The target is a bacterial protein containing a DUF2493 domain, and the sequence used here may represent only one domain of it. Its site is a patch of helix and adjoining loop where acidic side chains lie beside polar and hydrophobic ones.

Target sequence: MRYVVSGSRIWSPSGQRVIRSIIQRWVVGLPADTVIVHGGARGVDTWVQQTAELYELKTEIYYPDWKKHGKAAGVIRNQQMINTKPDRVAIFWNGTSRGTKDMIDRALKAGISVEVPLTGDVLHPPETIT

The binder was a nanobody of 125 residues, with this starting sequence: QVQLVETGGGLVQAGGSLRLSCAASGRTFSNYHMAWFRQAPGTEREFVALIGRDGSTLYADSVKGRFVISRDNDKNMAYLQMNSLKSEDTAIYYCGAKRYGERRRPGSPSSIDYWGQGTQVTVSS

A model of the two together, with the target as the first chain:
């Protein structure tokens, strides 16, 4: 199973404790053959990587290419991750970060449901509208 | 083969501190998760702490905030700094090494490939 993960880089100290606990519980529930795909950013990406190391899950990291793409590197990297055709997307969002919002939008446009482990919600892609 | 030797055990008063060391001999230390377990008389070996190849850590709830695991890959050493010791911490402490890639469930004694001989820690009131 392939999971793309995205999340905010900035959290309050108490928010960090909460979100790191959520990440651990989420990782524990993943199938053993899961590959976690993330962008290598600080915050959620780093904490997911650290947790994946401890639980010995495979990761693939898509770093932005700032030299090649400049200001667009982050959103291009987000699309590269979606282009791997992940089975699911998991979002760890503080409610304000734009990079995480961008990933949500891209996943739904690609027909991929978005899990929100912090709330237990699932955001579904639009179906055909009549 | 990896051989592990623990040092730094001893007698300490409650509230005190000890630092345990685990020297690994043999090959590639950097490809192992390193762990500390402990065993009191009449009990099973209990997970204490784990450190991954990248320095990420996991602790048993009973020691969280009091114990600090660390590693030095250049010296093939793992360490356990034990602070605010309680009488319940009295046990033989074992260093363990687990080769990366075989198990998802950290903290199981059955996942450990190599054990040290142990070092006694006694916490007096």
């Amino acid at each position: 199973m392939r999971y793309v993960v995205s999340g905010s880089r900035i959290w309050s100290p108490s928010g960090q404790r909460v979100i790191r606990s959520i990440i651990q519980r989420w990782v524990v529930g993943l199938p053993a053959d899961t590959v976690i795909v993330h962008g290598g950013a600080r915050g959620v990406d780093t904490w997911v990587q650290q947790t994946a190391e401890l639980y010995e899950l495979k990761t693939e990291i898509y770093y932005p290419d700032w030299k090649k793409h400049g200001k667009a590197a982050g959103v291009i990297r987000n699309q590269q991750m979606i282009n791997t055709k992940p089975d699911r997307v998991a979002i760890f969002w503080n409610g304000t970060s734009r990079g995480t919002k961008d990933m949500i939008d891209r996943a739904l446009k690609a027909g991929i449901s978005v899990e929100v482990p912090l709330t237990g919600d699932v955001l579904h892609p639009p179906e055909t509208i009549t | 083969q990896v051989q592990l030797v623990e040092t730094g055990g001893g007698l300490v008063q409650a509230g005190g501190s000890l630092r345990l060391s685990c020297a690994a001999s043999g090959r590639t230390f950097s490809n192992y998760h390193m762990a500390w377990f402990r065993q009191a008389p009449g009990t099973e070996r209990e997970f204490v702490a784990l450190i991954g190849r990248d320095g990420s850590t996991l602790y048993a709830d009973s020691v969280k905030g009091r114990f600090v695991i660390s590693r030095d890959n250049d010296k093939n050493m793992a360490y356990l700094q034990m602070n605010s010791l309680k009488s319940e911490d009295t046990a033989i402490y074992y260093c363990g090494a687990k080769r990366y890639g075989e198990r998802r469930r950290p903290g199981s004694p059955s996942s450990i490939d190599y054990w040290g001989q142990g070092t006694q820690v006694t916490v007096s009131s």

Residues are numbered sequentially along each chain, not by an antibody scheme. All structures and changes in binding came from computation, not experiment.

The target's site comprised Gln24, Gln49, Gln50, Glu53, Leu54 and Tyr55 in helices, and Ala32, Glu56 and Leu57 in loops. At the start, the binder's His33 in CDR1 and Arg53 in CDR2 engaged target Glu53, while Lys98 and neighbouring CDR3 residues engaged target Glu56. Each trial made one replacement in the working design, meaning the highest-ranked sequence up to that point.

The first trial changed Gly101 to Asp in CDR3, and the variant ranked far lower. The glycine's backbone had formed a hydrogen bond with target Glu56, whereas the variant could not be placed reliably on the target. A side chain here may crowd that close approach or strain the loop, and a negative charge beside Glu56 could add repulsion.

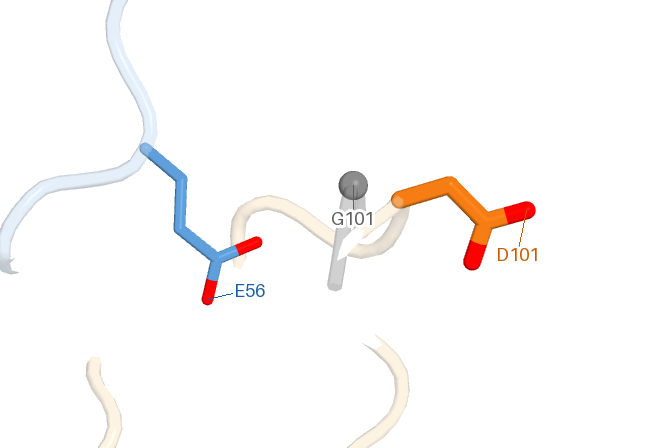
Gly101 to Asp near target Glu56, overlaid on the earlier design's pose, with the old side chain gray, the new one orange and target residues blue in all close-ups. Dashes in these pictures mark polar contacts in a single prediction; the description keeps to bonds found in a majority of the models.

Replacing Arg104 with Asp, also in CDR3, was predicted to be very damaging. The arginine had no consistent contact with the target, so the loss of a credible complex cannot be traced to a broken interaction. Reversing the charge may have disfavored an approach to the acidic site, or altered the shape of the loop.

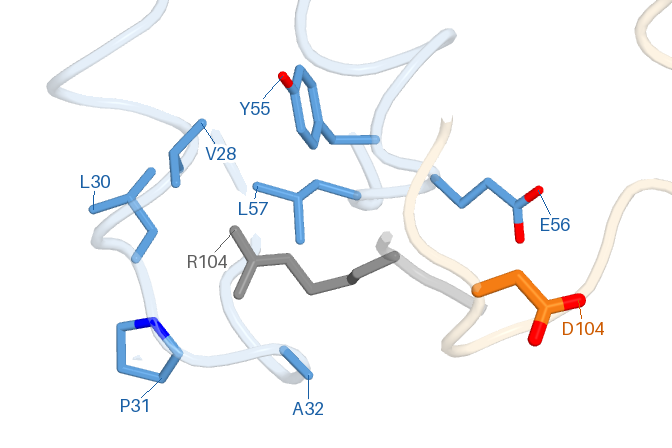
Arg104 to Asp, with target Val28, Leu30, Pro31, Ala32, Tyr55, Glu56 and Leu57.

With Arg53 to Tyr in CDR2, the nanobody was much less likely to bind, by the model. The arginine had lain against target Glu53, forming both a salt bridge and a backbone hydrogen bond with it. Tyrosine retains the backbone groups but has no positive charge, which probably explains why no dependable binding arrangement emerged.

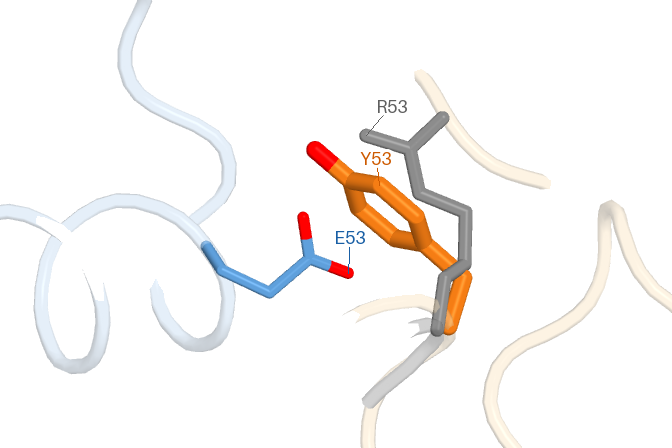
Arg53 to Tyr beside target Glu53, overlaid on the earlier design's pose.

His33 to Ile, in CDR1, was predicted to be very harmful. The histidine had hydrogen-bonded to both the side chain and the backbone of target Glu53 while resting against Leu54 and Glu56. Isoleucine offers hydrophobic surface, but its side chain cannot form hydrogen bonds. The variant's position on the target was uncertain, suggesting that those polar interactions helped to locate the binder.

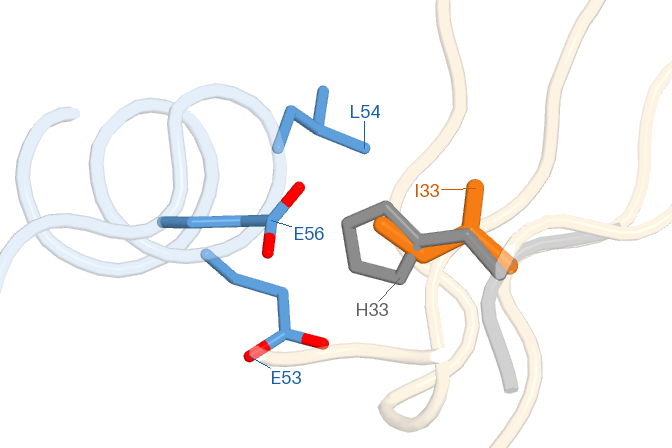
His33 to Ile, with target Glu53, Leu54 and Glu56.

The next trial took Asp54 to Gln in CDR2, and the variant was predicted to bind far more weakly. The aspartate had touched target Glu53, placing two negative charges close together. A neutral amide should relieve such repulsion, yet the model found no convincing complex. The contacts do not explain this result.

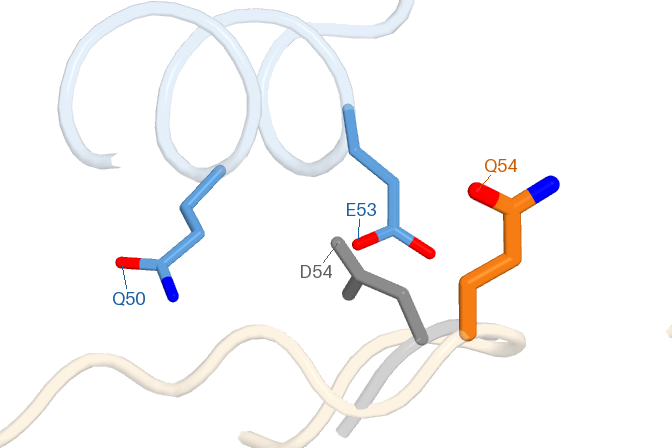
Asp54 to Gln, with target Gln50 and Glu53.

At the same position, Asp54 to Leu also ranked far below the working design. This replacement exchanged the charge near target Glu53 for a hydrocarbon group and again left the binding arrangement unresolved. Aspartate often stabilizes tight turns, so both results may reflect a role in shaping CDR2. An apparently unfavorable charge pair is not always worth removing.

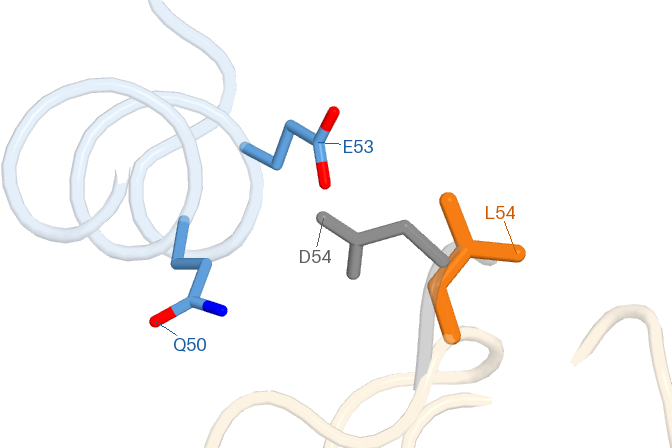
Asp54 to Leu, with target Gln50 and Glu53.

Changing the binder's Ser56 to Asp was predicted to be strongly damaging. This CDR2 serine had sat against target Gln50 and Leu54, and with aspartate no reliable complex formed in the model. A larger, charged group probably fitted poorly there, since pressing a carboxylate against leucine removes its water without providing a polar partner.

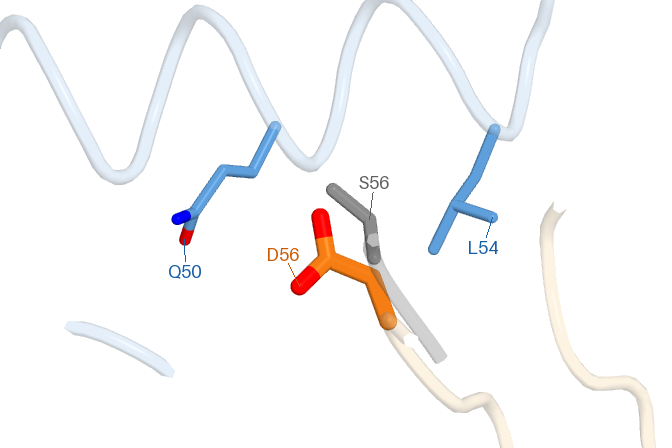
Ser56 to Asp, with target Gln50 and Leu54.

Arg103 to Trp, in CDR3, made binding much less likely, by the model. The arginine had only grazed target Glu56, but the tryptophan variant had no well-defined position on the target. So slight a contact explains little, although a flexible, positive side chain may suit this acidic neighbourhood better than a rigid aromatic ring.

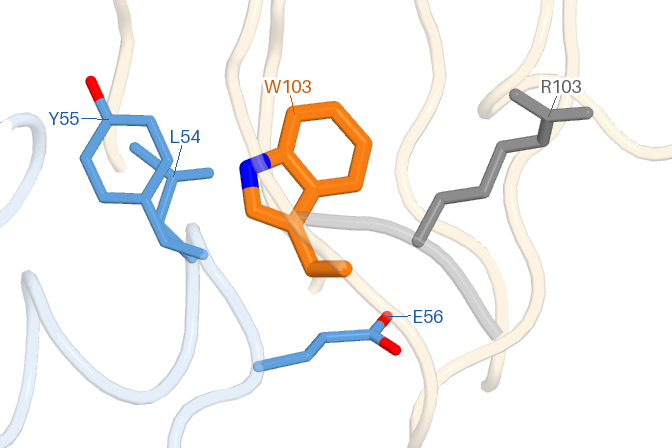
Arg103 to Trp, with target Leu54, Tyr55 and Glu56.

The replacement of Leu50 with Trp in CDR2 was predicted to be advantageous. Both side chains made only marginal contact with target Leu54. The new interaction appeared in CDR3, where binder Arg103 gained a hydrogen bond to the backbone of target Tyr55. The larger ring may therefore have acted indirectly, adjusting how the loops sat against the site. Trp50 was carried forward in the new working design.

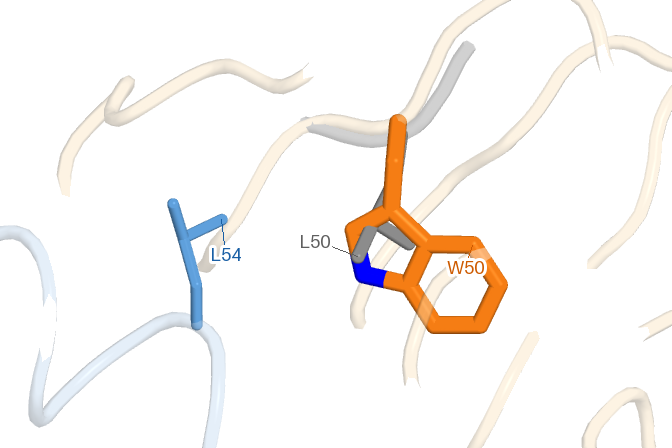
Leu50 to Trp, with target Leu54.

On that background, Tyr100 to Val in CDR3 ranked far lower. The tyrosine had lain across both target Glu53 and Glu56, and the valine variant could not be positioned with confidence. A short, branched side chain probably cannot cover the same span as a broad aromatic ring.

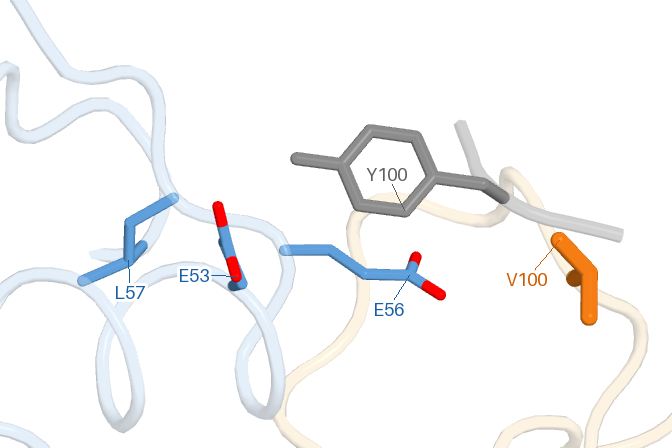
Tyr100 to Val, with target Glu53, Glu56 and Leu57.

When Gly101 was replaced with Ser, the nanobody was predicted to bind much more weakly. The backbone hydrogen bond to target Glu56 gave way to an ill-defined complex, as it had with aspartate. Because serine is small and neutral, charge alone cannot account for both results. The position seems to need either glycine's lack of a side chain or the backbone angles it permits.

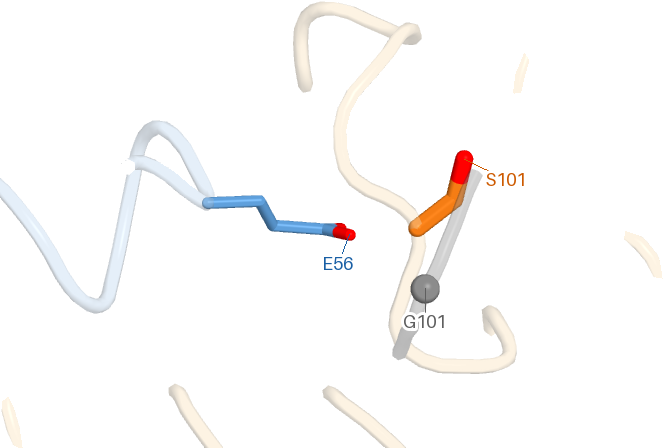
Gly101 to Ser near target Glu56, overlaid on the earlier design's pose.

Tyr100 to Glu was predicted to be very harmful. It substituted a carboxylate for the ring that had contacted target Glu53 and Glu56, and no trustworthy arrangement was found. Repulsion from the two glutamates may have contributed, but neutral valine had also fared badly, so loss of the ring is the likelier shared cause.

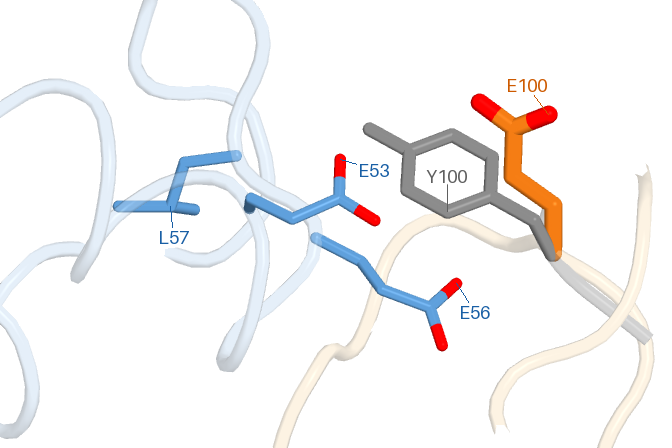
Tyr100 to Glu near target Glu53, Glu56 and Leu57, overlaid on the earlier design's pose.

With the binder's Ser56 changed to Gly, the design was predicted to bind more tightly. Glycine only brushed target Gln50 and Leu54, where serine had made fuller contact. Around it, binder Asp54 came to rest against target Gln50, Leu58 against target Leu54, and His33 against target Glu53. Meanwhile, His33 lost its contact with target Glu56, and Arg103 its contact with target Leu57. Removing the side chain apparently let CDR2 settle against the helix, which also fits the poor result with the larger aspartate. Gly56 joined Trp50 in the working design.

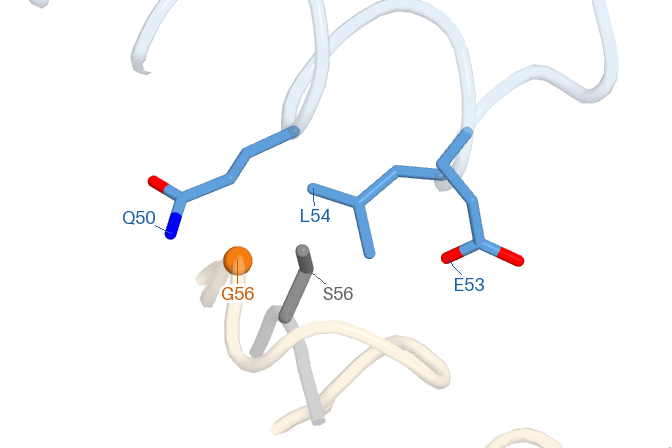
Ser56 to Gly, with target Gln50, Glu53 and Leu54.

Next door in CDR2, Thr57 to Ile ranked far lower. Threonine had only lightly touched target Leu54, and the isoleucine variant lacked a credible placement. The target contacts offer little explanation. Both residues are branched near the backbone, so the added bulk or the missing hydroxyl may have mattered within the binder itself.

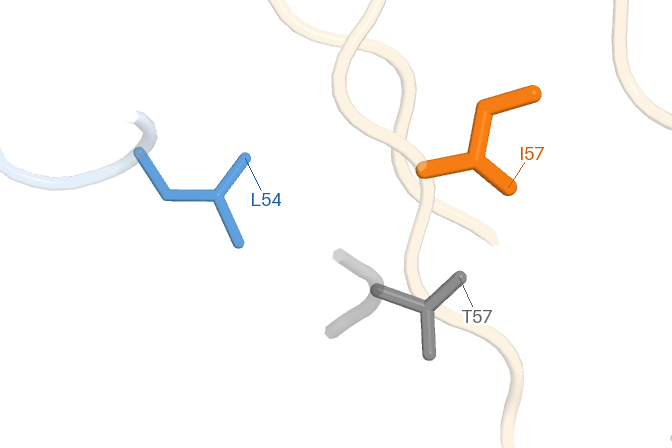
Thr57 to Ile, with target Leu54.

Arg103 to Tyr left the nanobody far less likely to bind, by the model. By this stage the arginine was hydrogen-bonding to the backbone of target Ala32, Tyr55 and Glu56, and also lay against Ala32 and Glu56. With tyrosine, the complex became uncertain. Arginine can donate hydrogen bonds to several backbone carbonyls at once, an ability that both tyrosine and the earlier tryptophan lack.

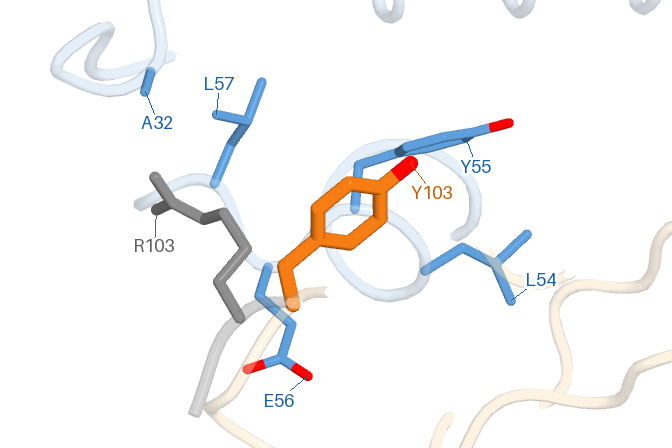
Arg103 to Tyr near target Ala32, Leu54, Tyr55, Glu56 and Leu57, overlaid on the earlier design's pose.

Replacing the binder's Thr57 with Gly was predicted to be highly damaging. The faint contact with target Leu54 disappeared, and binder His33 gained contact with target Glu56 while no longer resting against Glu53. These shifts seem small for so large an effect. Since glycine and isoleucine both fared badly, excess bulk could not be the whole explanation, and the hydroxyl that both lack may help to support CDR2.

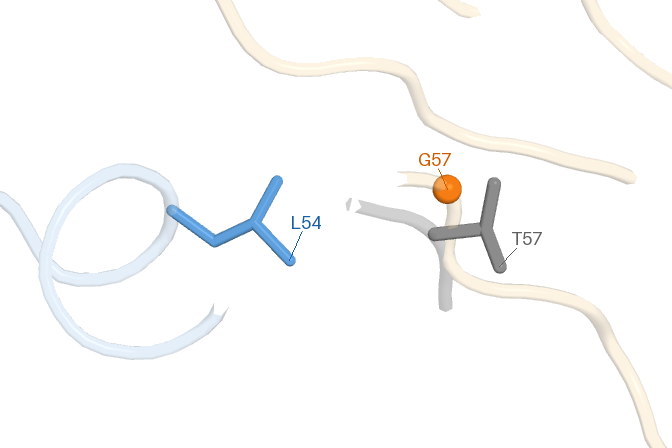
Thr57 to Gly, with target Leu54.

Thr57 to Ser was predicted to be tolerated, ranking about level with the working design. Serine kept the light contact with target Leu54. Binder Arg103 gained contact with target Tyr55, while His33 no longer rested against target Glu53 and Asp54 moved away from that residue's charge. Taken together, the variants at this position suggest that a small, hydroxyl-bearing side chain matters and that threonine's methyl group is dispensable. With no clear gain, Thr57 stayed.

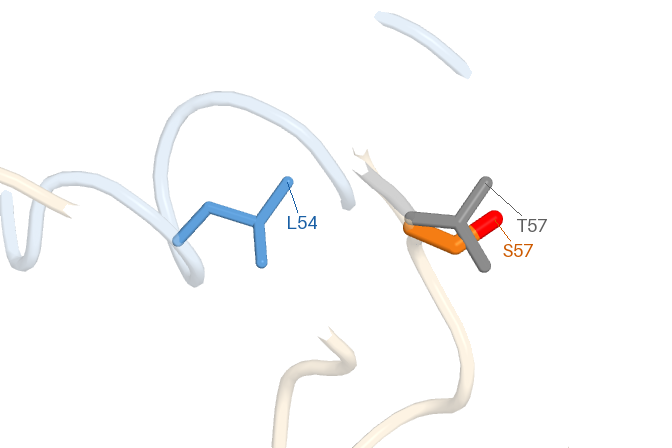
Thr57 to Ser, with target Leu54.

The variant carrying Gly52 to His in CDR2 was predicted to bind far more weakly. The glycine had just reached target Glu53 and Leu54, and the histidine variant could not be seated reliably. There was probably too little room for a ring where the loop passed so near the helix.

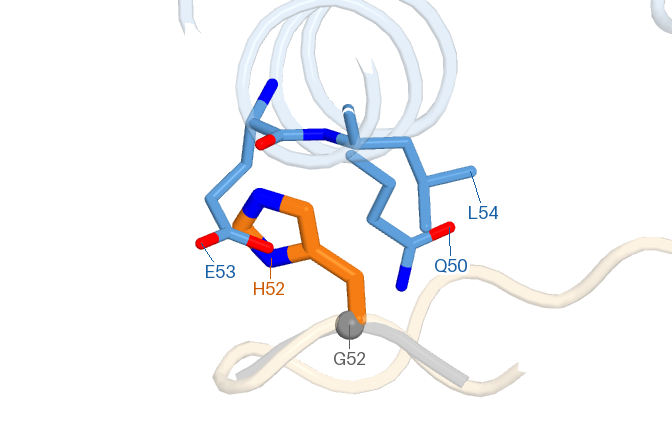
Gly52 to His near target Gln50, Glu53 and Leu54, overlaid on the earlier design's pose.

The best design overall therefore carried two replacements, Leu50 to Trp and Ser56 to Gly. It ranked far higher than the starting nanobody, although confidence in its predicted interface was only moderate.

Final sequence: QVQLVETGGGLVQAGGSLRLSCAASGRTFSNYHMAWFRQAPGTEREFVAWIGRDGGTLYADSVKGRFVISRDNDKNMAYLQMNSLKSEDTAIYYCGAKRYGERRRPGSPSSIDYWGQGTQVTVSS

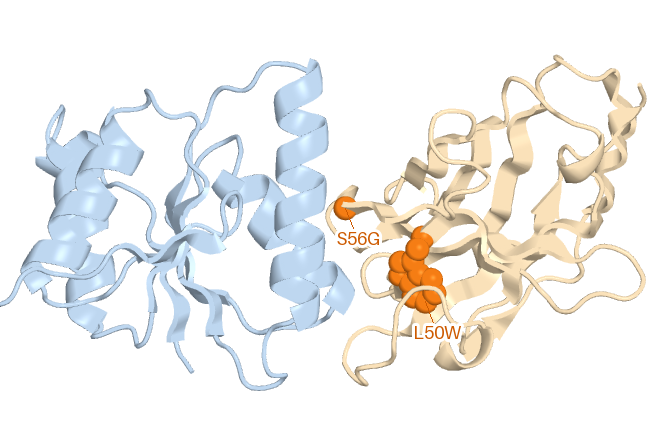
The whole final complex, with the target pale blue, the binder pale orange and the side chains that differ from the start as orange spheres.

For this target, the predictions favor a binder organized around the two glutamates. Target Glu53 is best met by a positive side chain at binder position 53 and a hydrogen-bonding one at 33, here arginine and histidine. Target Glu56 takes a salt bridge from Lys98 and a backbone hydrogen bond from Gly101, while the ring of Tyr100 spans both glutamates. Arg103 supplies hydrogen bonds to the target backbone at Ala32, Tyr55 and Glu56. Binder Leu58 and Pro106 add hydrophobic contact with target Leu54 and Tyr55, though neither they nor Lys98 were varied.

In CDR2, the predictions favor tryptophan at 50, glycine at 52 and 56, and threonine or serine at 57, with Asp54 retained despite its nearness to target Glu53. They argue against new negative charges at binder positions 56, 100, 101 and 104, against aromatic substitutes for Arg53 and Arg103, and against adding side chains at Gly52 and Gly101, where the binder's backbone approaches the target closely.